Mutating an antibody against an acyl carrier protein

The surface covered by this antibody Fv lay on an acyl carrier protein from Geobacteraceae, across two helical stretches and the loop between them. It mixed aliphatic side chains with charged and polar ones. All structures and outcomes here were computed rather than measured, so every effect on binding is a prediction.

Target sequence: MNREQISAEFGEILSSLLPGCGPVFGADQHLQRDLGLDSTQFVQLVVACEQRFDLQVSDAEILRLRTVGDCIAYLCRQRGV

Starting antibody: VH: EVQLVQSGAEVKKPGASVKVSCKASGYTFTSSEMHWVRQAPGQGLEWMGRIIIGSGDTNYAQKFQGRVTMTRDTSISTAYMELSRLRSDDTAVYYCARNRLDYWGQGTLVTVSS VL: QSVLTQPPSVSEAPRQRVTISCSGSSSFGDLSLVHWYQQLPGKAPKLLIYYINQRQAGVSDRFSGSKSGTSASLAISGLQSEDEADYYCAALHLSIDAYVFGGGTKLTVL

Residues were numbered sequentially along each chain, without an antibody numbering scheme. Each round tested a mutation against the reference, meaning the best design so far, which was initially the starting antibody.

Round 1 introduced heavy-chain p.Asp102Tyr in CDR-H3 and gave a predicted loss. The aspartate had formed a hydrogen bond with Gln56 in the target's loop, whereas the tyrosine could not be placed reliably. A bulky ring was probably a poor substitute for that short polar link.

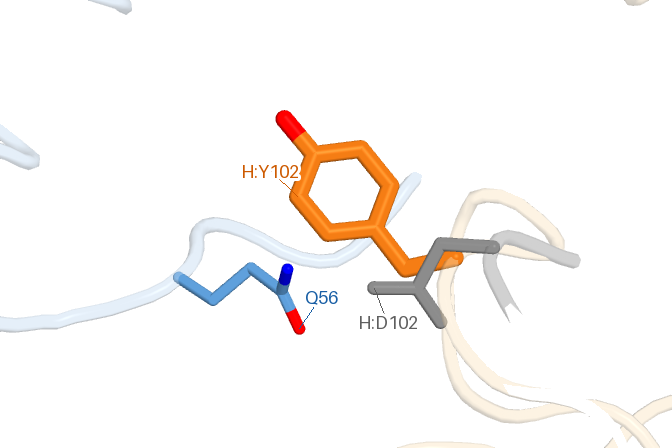
Heavy-chain p.Asp102Tyr beside target Gln56, with the old side chain gray, the new one orange and target residues blue. Dashes in these pictures mark polar contacts in a single prediction; the description keeps to bonds found in a majority of the models.

In round 2, light-chain p.Tyr99Val in CDR-L3 produced a predicted loss. The tyrosine had rested against target Asp59 and hydrogen-bonded to it, while the valine's position was uncertain. Valine is shorter and has no hydroxyl, so it presumably could do neither job.

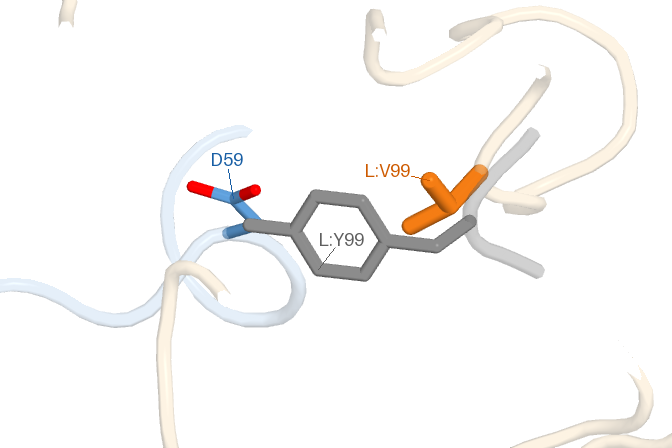
Light-chain p.Tyr99Val beside target Asp59.

Round 3 tested light-chain p.Tyr51Glu in CDR-L2, and the predicted loss was large. The ring had lain against target Val43 and Ile62, but the glutamate found no well-defined position. Besides giving up hydrophobic contact, it may have been repelled by the nearby target carboxylates of Glu50 and Asp59.

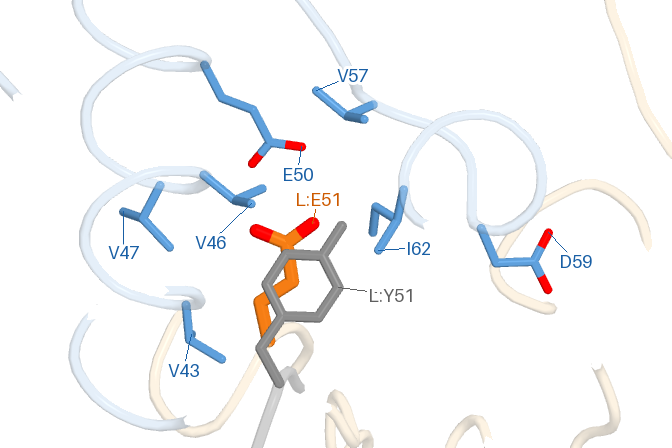
Light-chain p.Tyr51Glu among target residues including Val43, Glu50, Asp59 and Ile62.

Heavy-chain p.Asp57Asn, in round 4, left predicted binding essentially unchanged. Neither side chain at this CDR-H2 position made a lasting contact with the target, which probably explained why removing the charge mattered so little. The mutation was not kept.

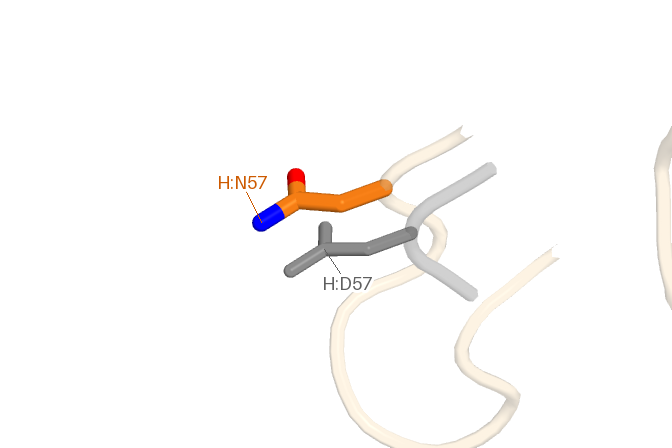
Heavy-chain p.Asp57Asn, with no target residue close enough to be drawn.

Round 5 brought heavy-chain p.Arg98Met in CDR-H3 and a predicted loss. The arginine had only grazed target Gln56, and the methionine made no persistent contact. So small a difference did not explain the result, although arginine at the base of this loop often helps support its shape.

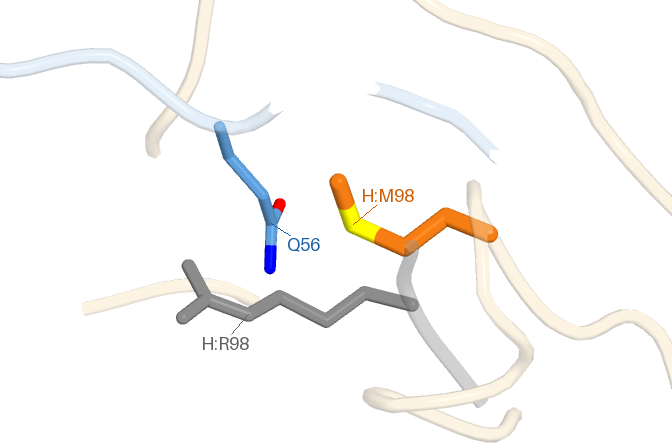
Heavy-chain p.Arg98Met near target Gln56.

In round 6, heavy-chain p.Arg100Lys in CDR-H3 led to a predicted loss. Lysine preserved the salt bridge to target Glu50 and replaced the arginine's close packing against target Gln56 with a hydrogen bond. However, heavy-chain Asn99 lost its own hydrogen bond to Gln56, suggesting that even this conservative exchange carried a cost for its neighbor.

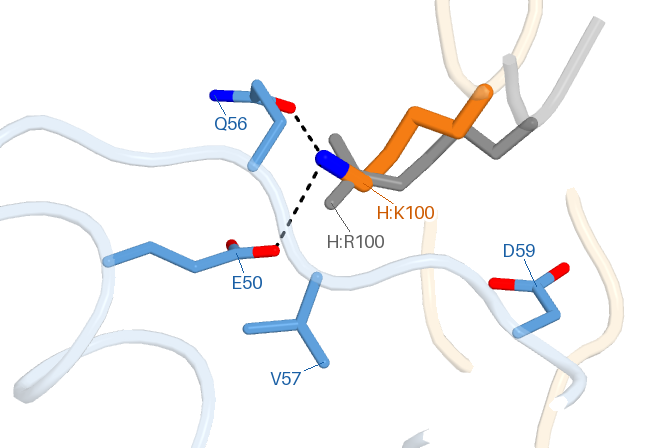
Heavy-chain p.Arg100Lys with target Glu50, Gln56, Val57 and Asp59.

Round 7 made light-chain p.Leu92Lys in CDR-L3, resulting in a predicted loss. Both side chains leaned on target Asp59, and the lysine formed no salt bridge with it. The contacts left the result unexplained, though partly burying an unpaired charge could have been costly.

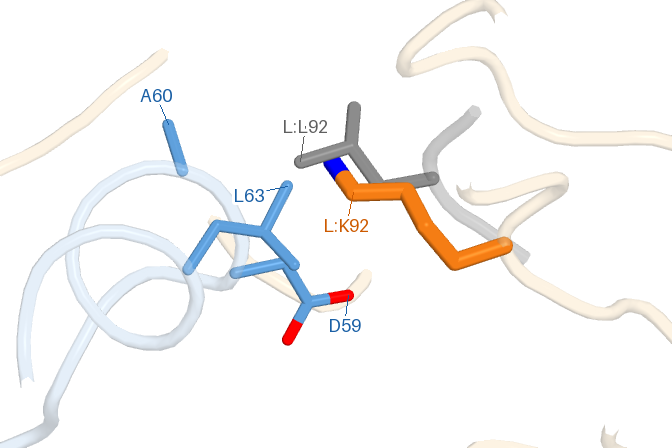
Light-chain p.Leu92Lys with target Asp59, Ala60 and Leu63.

Light-chain p.Tyr51Arg, in round 8, yielded a predicted gain and entered the reference. Arginine retained the tyrosine's contact with target Val43, gave up Ile62, and added salt bridges to Glu50 and Asp59 and a hydrogen bond to the Val57 backbone. Heavy-chain Arg100 meanwhile lost its bridge to target Glu50 and its packing against Gln56. Together with the glutamate result, this suggested that light-chain position 51 faced an acidic patch suited to a long, positive side chain.

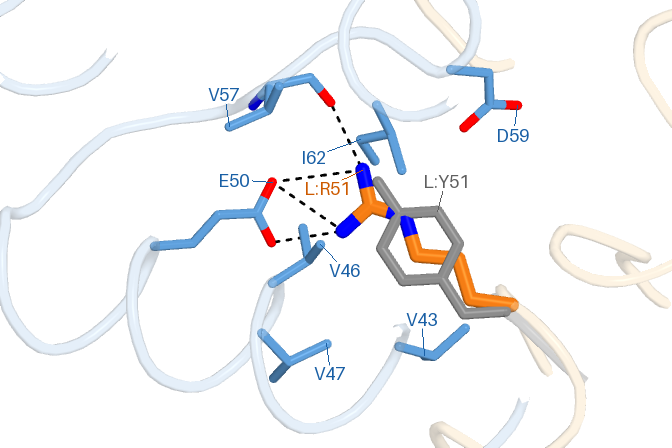
Light-chain p.Tyr51Arg among target residues including Val43, Glu50, Val57 and Asp59.

Round 9 tried light-chain p.Leu92Ile, with no appreciable predicted change. Isoleucine touched target Asp59 and Ala60, just as leucine did in the current reference, consistent with their similar size and chemistry. A salt bridge appeared between light-chain Asp97 and target Arg64 without a net benefit, and leucine stayed.

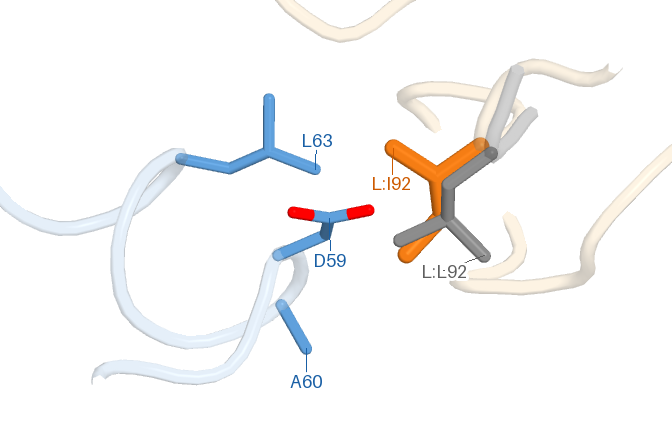
Light-chain p.Leu92Ile with target Asp59, Ala60 and Leu63.

For light-chain p.Tyr99Trp in round 10, the result was a predicted loss. Tryptophan still lay against target Asp59 but lacked the tyrosine's hydrogen bond to it. An aromatic surface alone was apparently insufficient, which pointed to the hydroxyl as an important part of this contact.

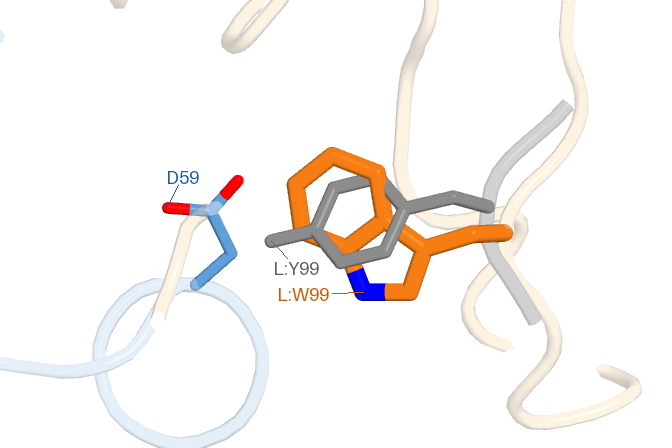
Light-chain p.Tyr99Trp beside target Asp59.

Round 11 placed light-chain p.Leu33Asp in CDR-L1 and caused a large predicted loss. Leucine had nestled against target Asp59, Ile62 and Leu63, whereas aspartate had no dependable placement. The mutation probably removed cover from hydrophobic target side chains while also bringing like charges together.

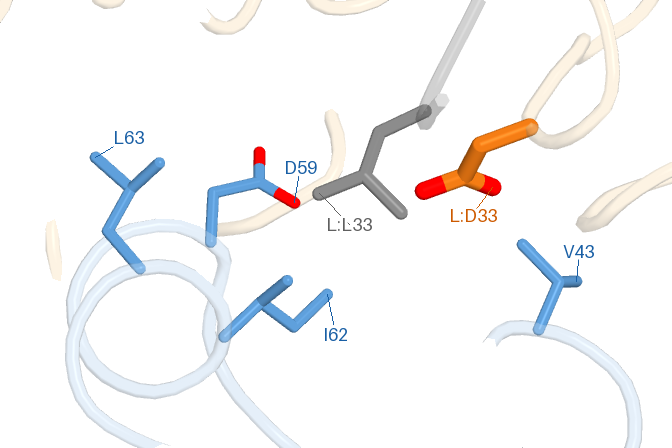
Light-chain p.Leu33Asp with target Val43, Asp59, Ile62 and Leu63.

In round 12, light-chain p.Tyr99Asn registered a predicted loss. Asparagine kept no regular contact with the target, so both the packing and the hydrogen bond to target Asp59 disappeared. It can donate hydrogen bonds, but it was probably too short to deliver one here.

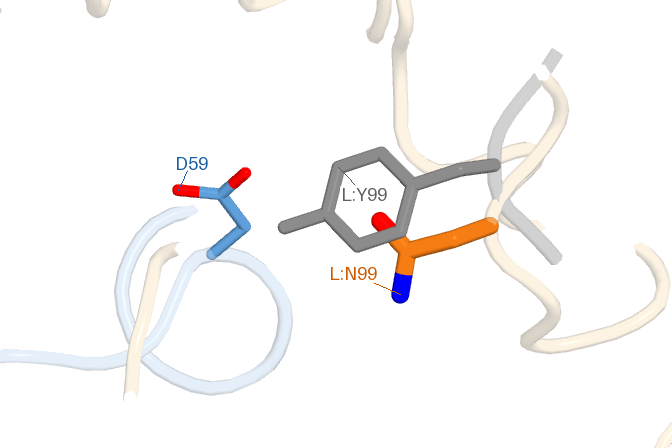
Light-chain p.Tyr99Asn near target Asp59.

Light-chain p.Leu94Ile in CDR-L3, tested in round 13, was predicted to be roughly neutral. Leucine had touched target Leu63, and isoleucine reached Ala60 as well. Either aliphatic shape seemed adequate, with no evident benefit from the added contact, so the reference kept leucine.

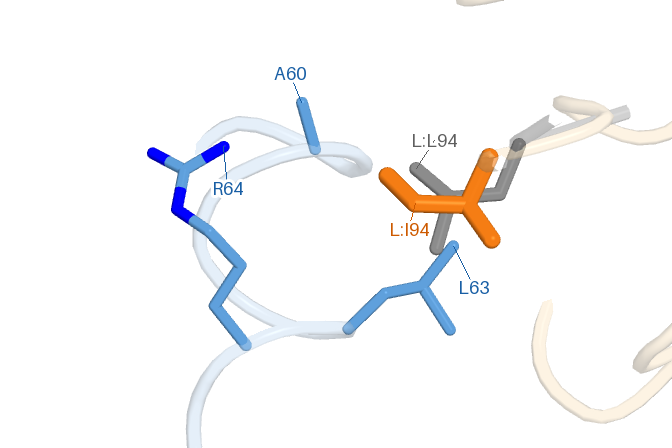
Light-chain p.Leu94Ile with target Ala60, Leu63 and Arg64.

Round 14 introduced light-chain p.Leu92Phe and gave a predicted gain that was carried forward. Phenylalanine maintained the leucine's contacts with target Asp59 and Ala60 and extended to Leu63, while light-chain Leu94 came to rest against target Arg64. The larger ring plausibly covered hydrophobic helix surface that leucine and isoleucine had not reached from this position.

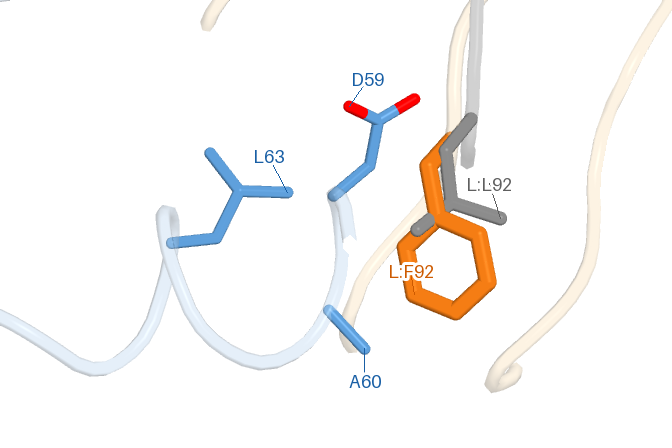
Light-chain p.Leu92Phe with target Asp59, Ala60 and Leu63.

In round 15, heavy-chain p.Arg100Asn produced a predicted gain and joined the reference. By then the arginine, having lost its salt bridge, merely brushed target Gln56 and Asp59. Asparagine hydrogen-bonded to the backbone of target Val57 and Asp59 and fitted against Ser58 and Asp59. Heavy-chain Asn99 also regained packing against target Gln56, and heavy-chain Asp102 its hydrogen bond to that residue. A short amide probably let CDR-H3 settle closer, though it was never tested while Arg100 still held its bridge.

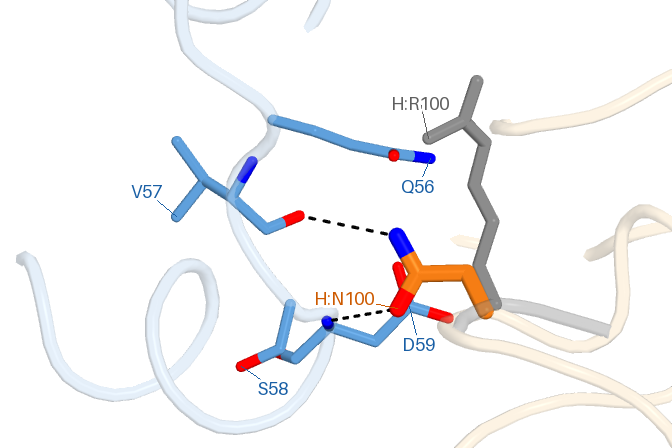
Heavy-chain p.Arg100Asn with target Gln56, Val57, Ser58 and Asp59.

Round 16 tested light-chain p.Phe92Tyr, and predicted binding held about level. Both rings contacted target Asp59, Ala60 and Leu63, and the added hydroxyl made no hydrogen bond to the target. The ring itself seemed to be what counted, and phenylalanine remained.

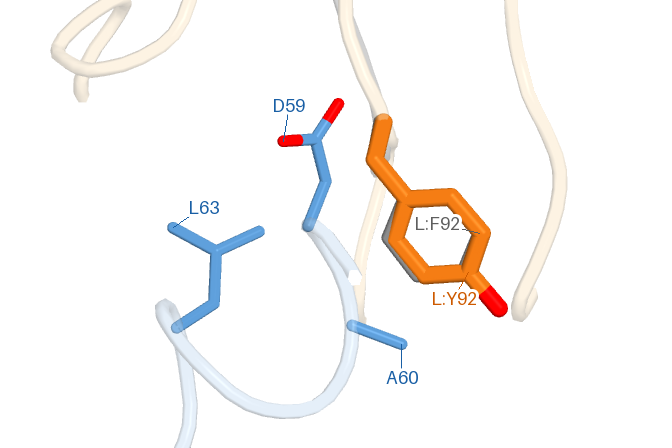
Light-chain p.Phe92Tyr with target Asp59, Ala60 and Leu63.

With light-chain p.Leu33Arg in round 17 came a large predicted loss. Of the leucine's contacts with target Asp59, Ile62 and Leu63, arginine kept only Ile62, and light-chain Gln54 lost touch with target Val47. No salt bridge formed with the nearby Asp59. Since both charges had fared badly here, the site appeared to need a compact hydrophobic residue.

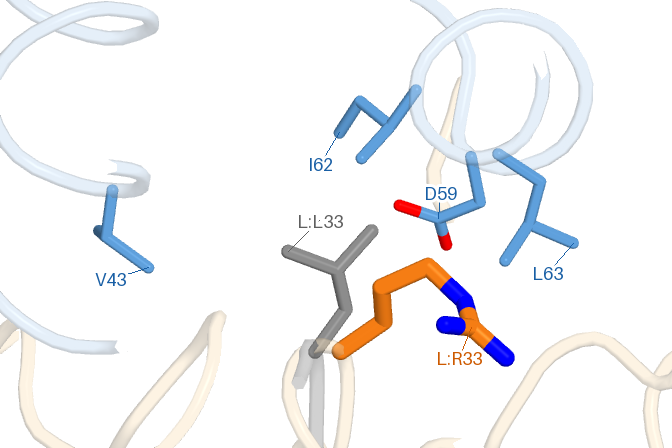
Light-chain p.Leu33Arg with target Val43, Asp59, Ile62 and Leu63.

Round 18 made heavy-chain p.Asn99Leu in CDR-H3, a predicted gain that became the new reference. Leucine gave up the asparagine's hydrogen bond to target Gln56 but still lay against that residue and also reached Ser58. Light-chain Arg51 recovered its salt bridge to target Asp59, which had lapsed in the interim. Better shape fit and the restored bridge may have outweighed the missing hydrogen bond.

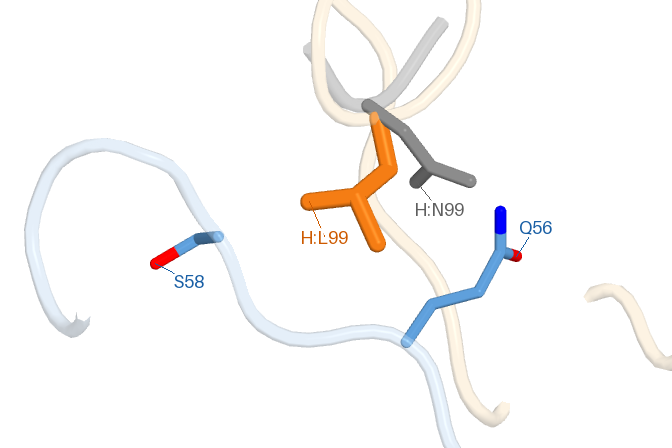
Heavy-chain p.Asn99Leu with target Gln56 and Ser58.

The best design overall combined heavy-chain p.Asn99Leu/p.Arg100Asn with light-chain p.Tyr51Arg/p.Leu92Phe. It showed a large predicted gain over the starting antibody, and its interface was modeled with confidence.

Final sequences: VH: EVQLVQSGAEVKKPGASVKVSCKASGYTFTSSEMHWVRQAPGQGLEWMGRIIIGSGDTNYAQKFQGRVTMTRDTSISTAYMELSRLRSDDTAVYYCARLNLDYWGQGTLVTVSS VL: QSVLTQPPSVSEAPRQRVTISCSGSSSFGDLSLVHWYQQLPGKAPKLLIYRINQRQAGVSDRFSGSKSGTSASLAISGLQSEDEADYYCAAFHLSIDAYVFGGGTKLTVL

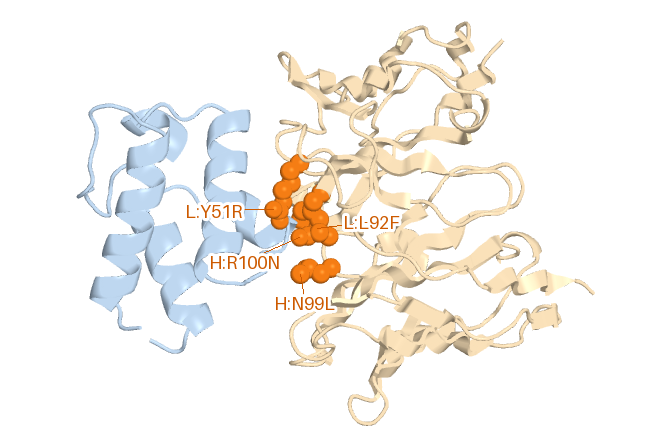
The whole final complex, with the target pale blue, the antibody pale orange and the side chains that differ from the start as orange spheres.

Taken together, the predictions favored a binder that surrounded target Asp59 with well-placed polar partners. Light-chain Arg51 supplied a long, positive side chain bridging target Glu50 and Asp59, while light-chain His35 and Tyr99 hydrogen-bonded to Asp59. The tyrosine seemed to need both its reach and its hydroxyl, since valine, tryptophan and asparagine all fell short.

Over the target helix bearing Ala60, Ile62 and Leu63, the predictions favored hydrophobic cover from the light chain: leucine at 33, phenylalanine or tyrosine at 92, and leucine or isoleucine at 94. Along the target loop, with light-chain Arg51 in place, they preferred heavy-chain Leu99 for packing and Asn100 for backbone hydrogen bonds. Light-chain Ile52 against target Ser39, Gln54 against Val43 and Val47, and Asp97 paired with Arg64 completed the interface, although these positions, like His35, were never varied.

The predictions argued against either charge at light-chain 33, an acid at light-chain 51 and lysine at light-chain 92, as well as methionine for heavy-chain Arg98, lysine at heavy-chain 100 and tyrosine for heavy-chain Asp102. Nearness to a target acid was not enough to justify a positive side chain: adding one was favored only where it formed salt bridges in the model.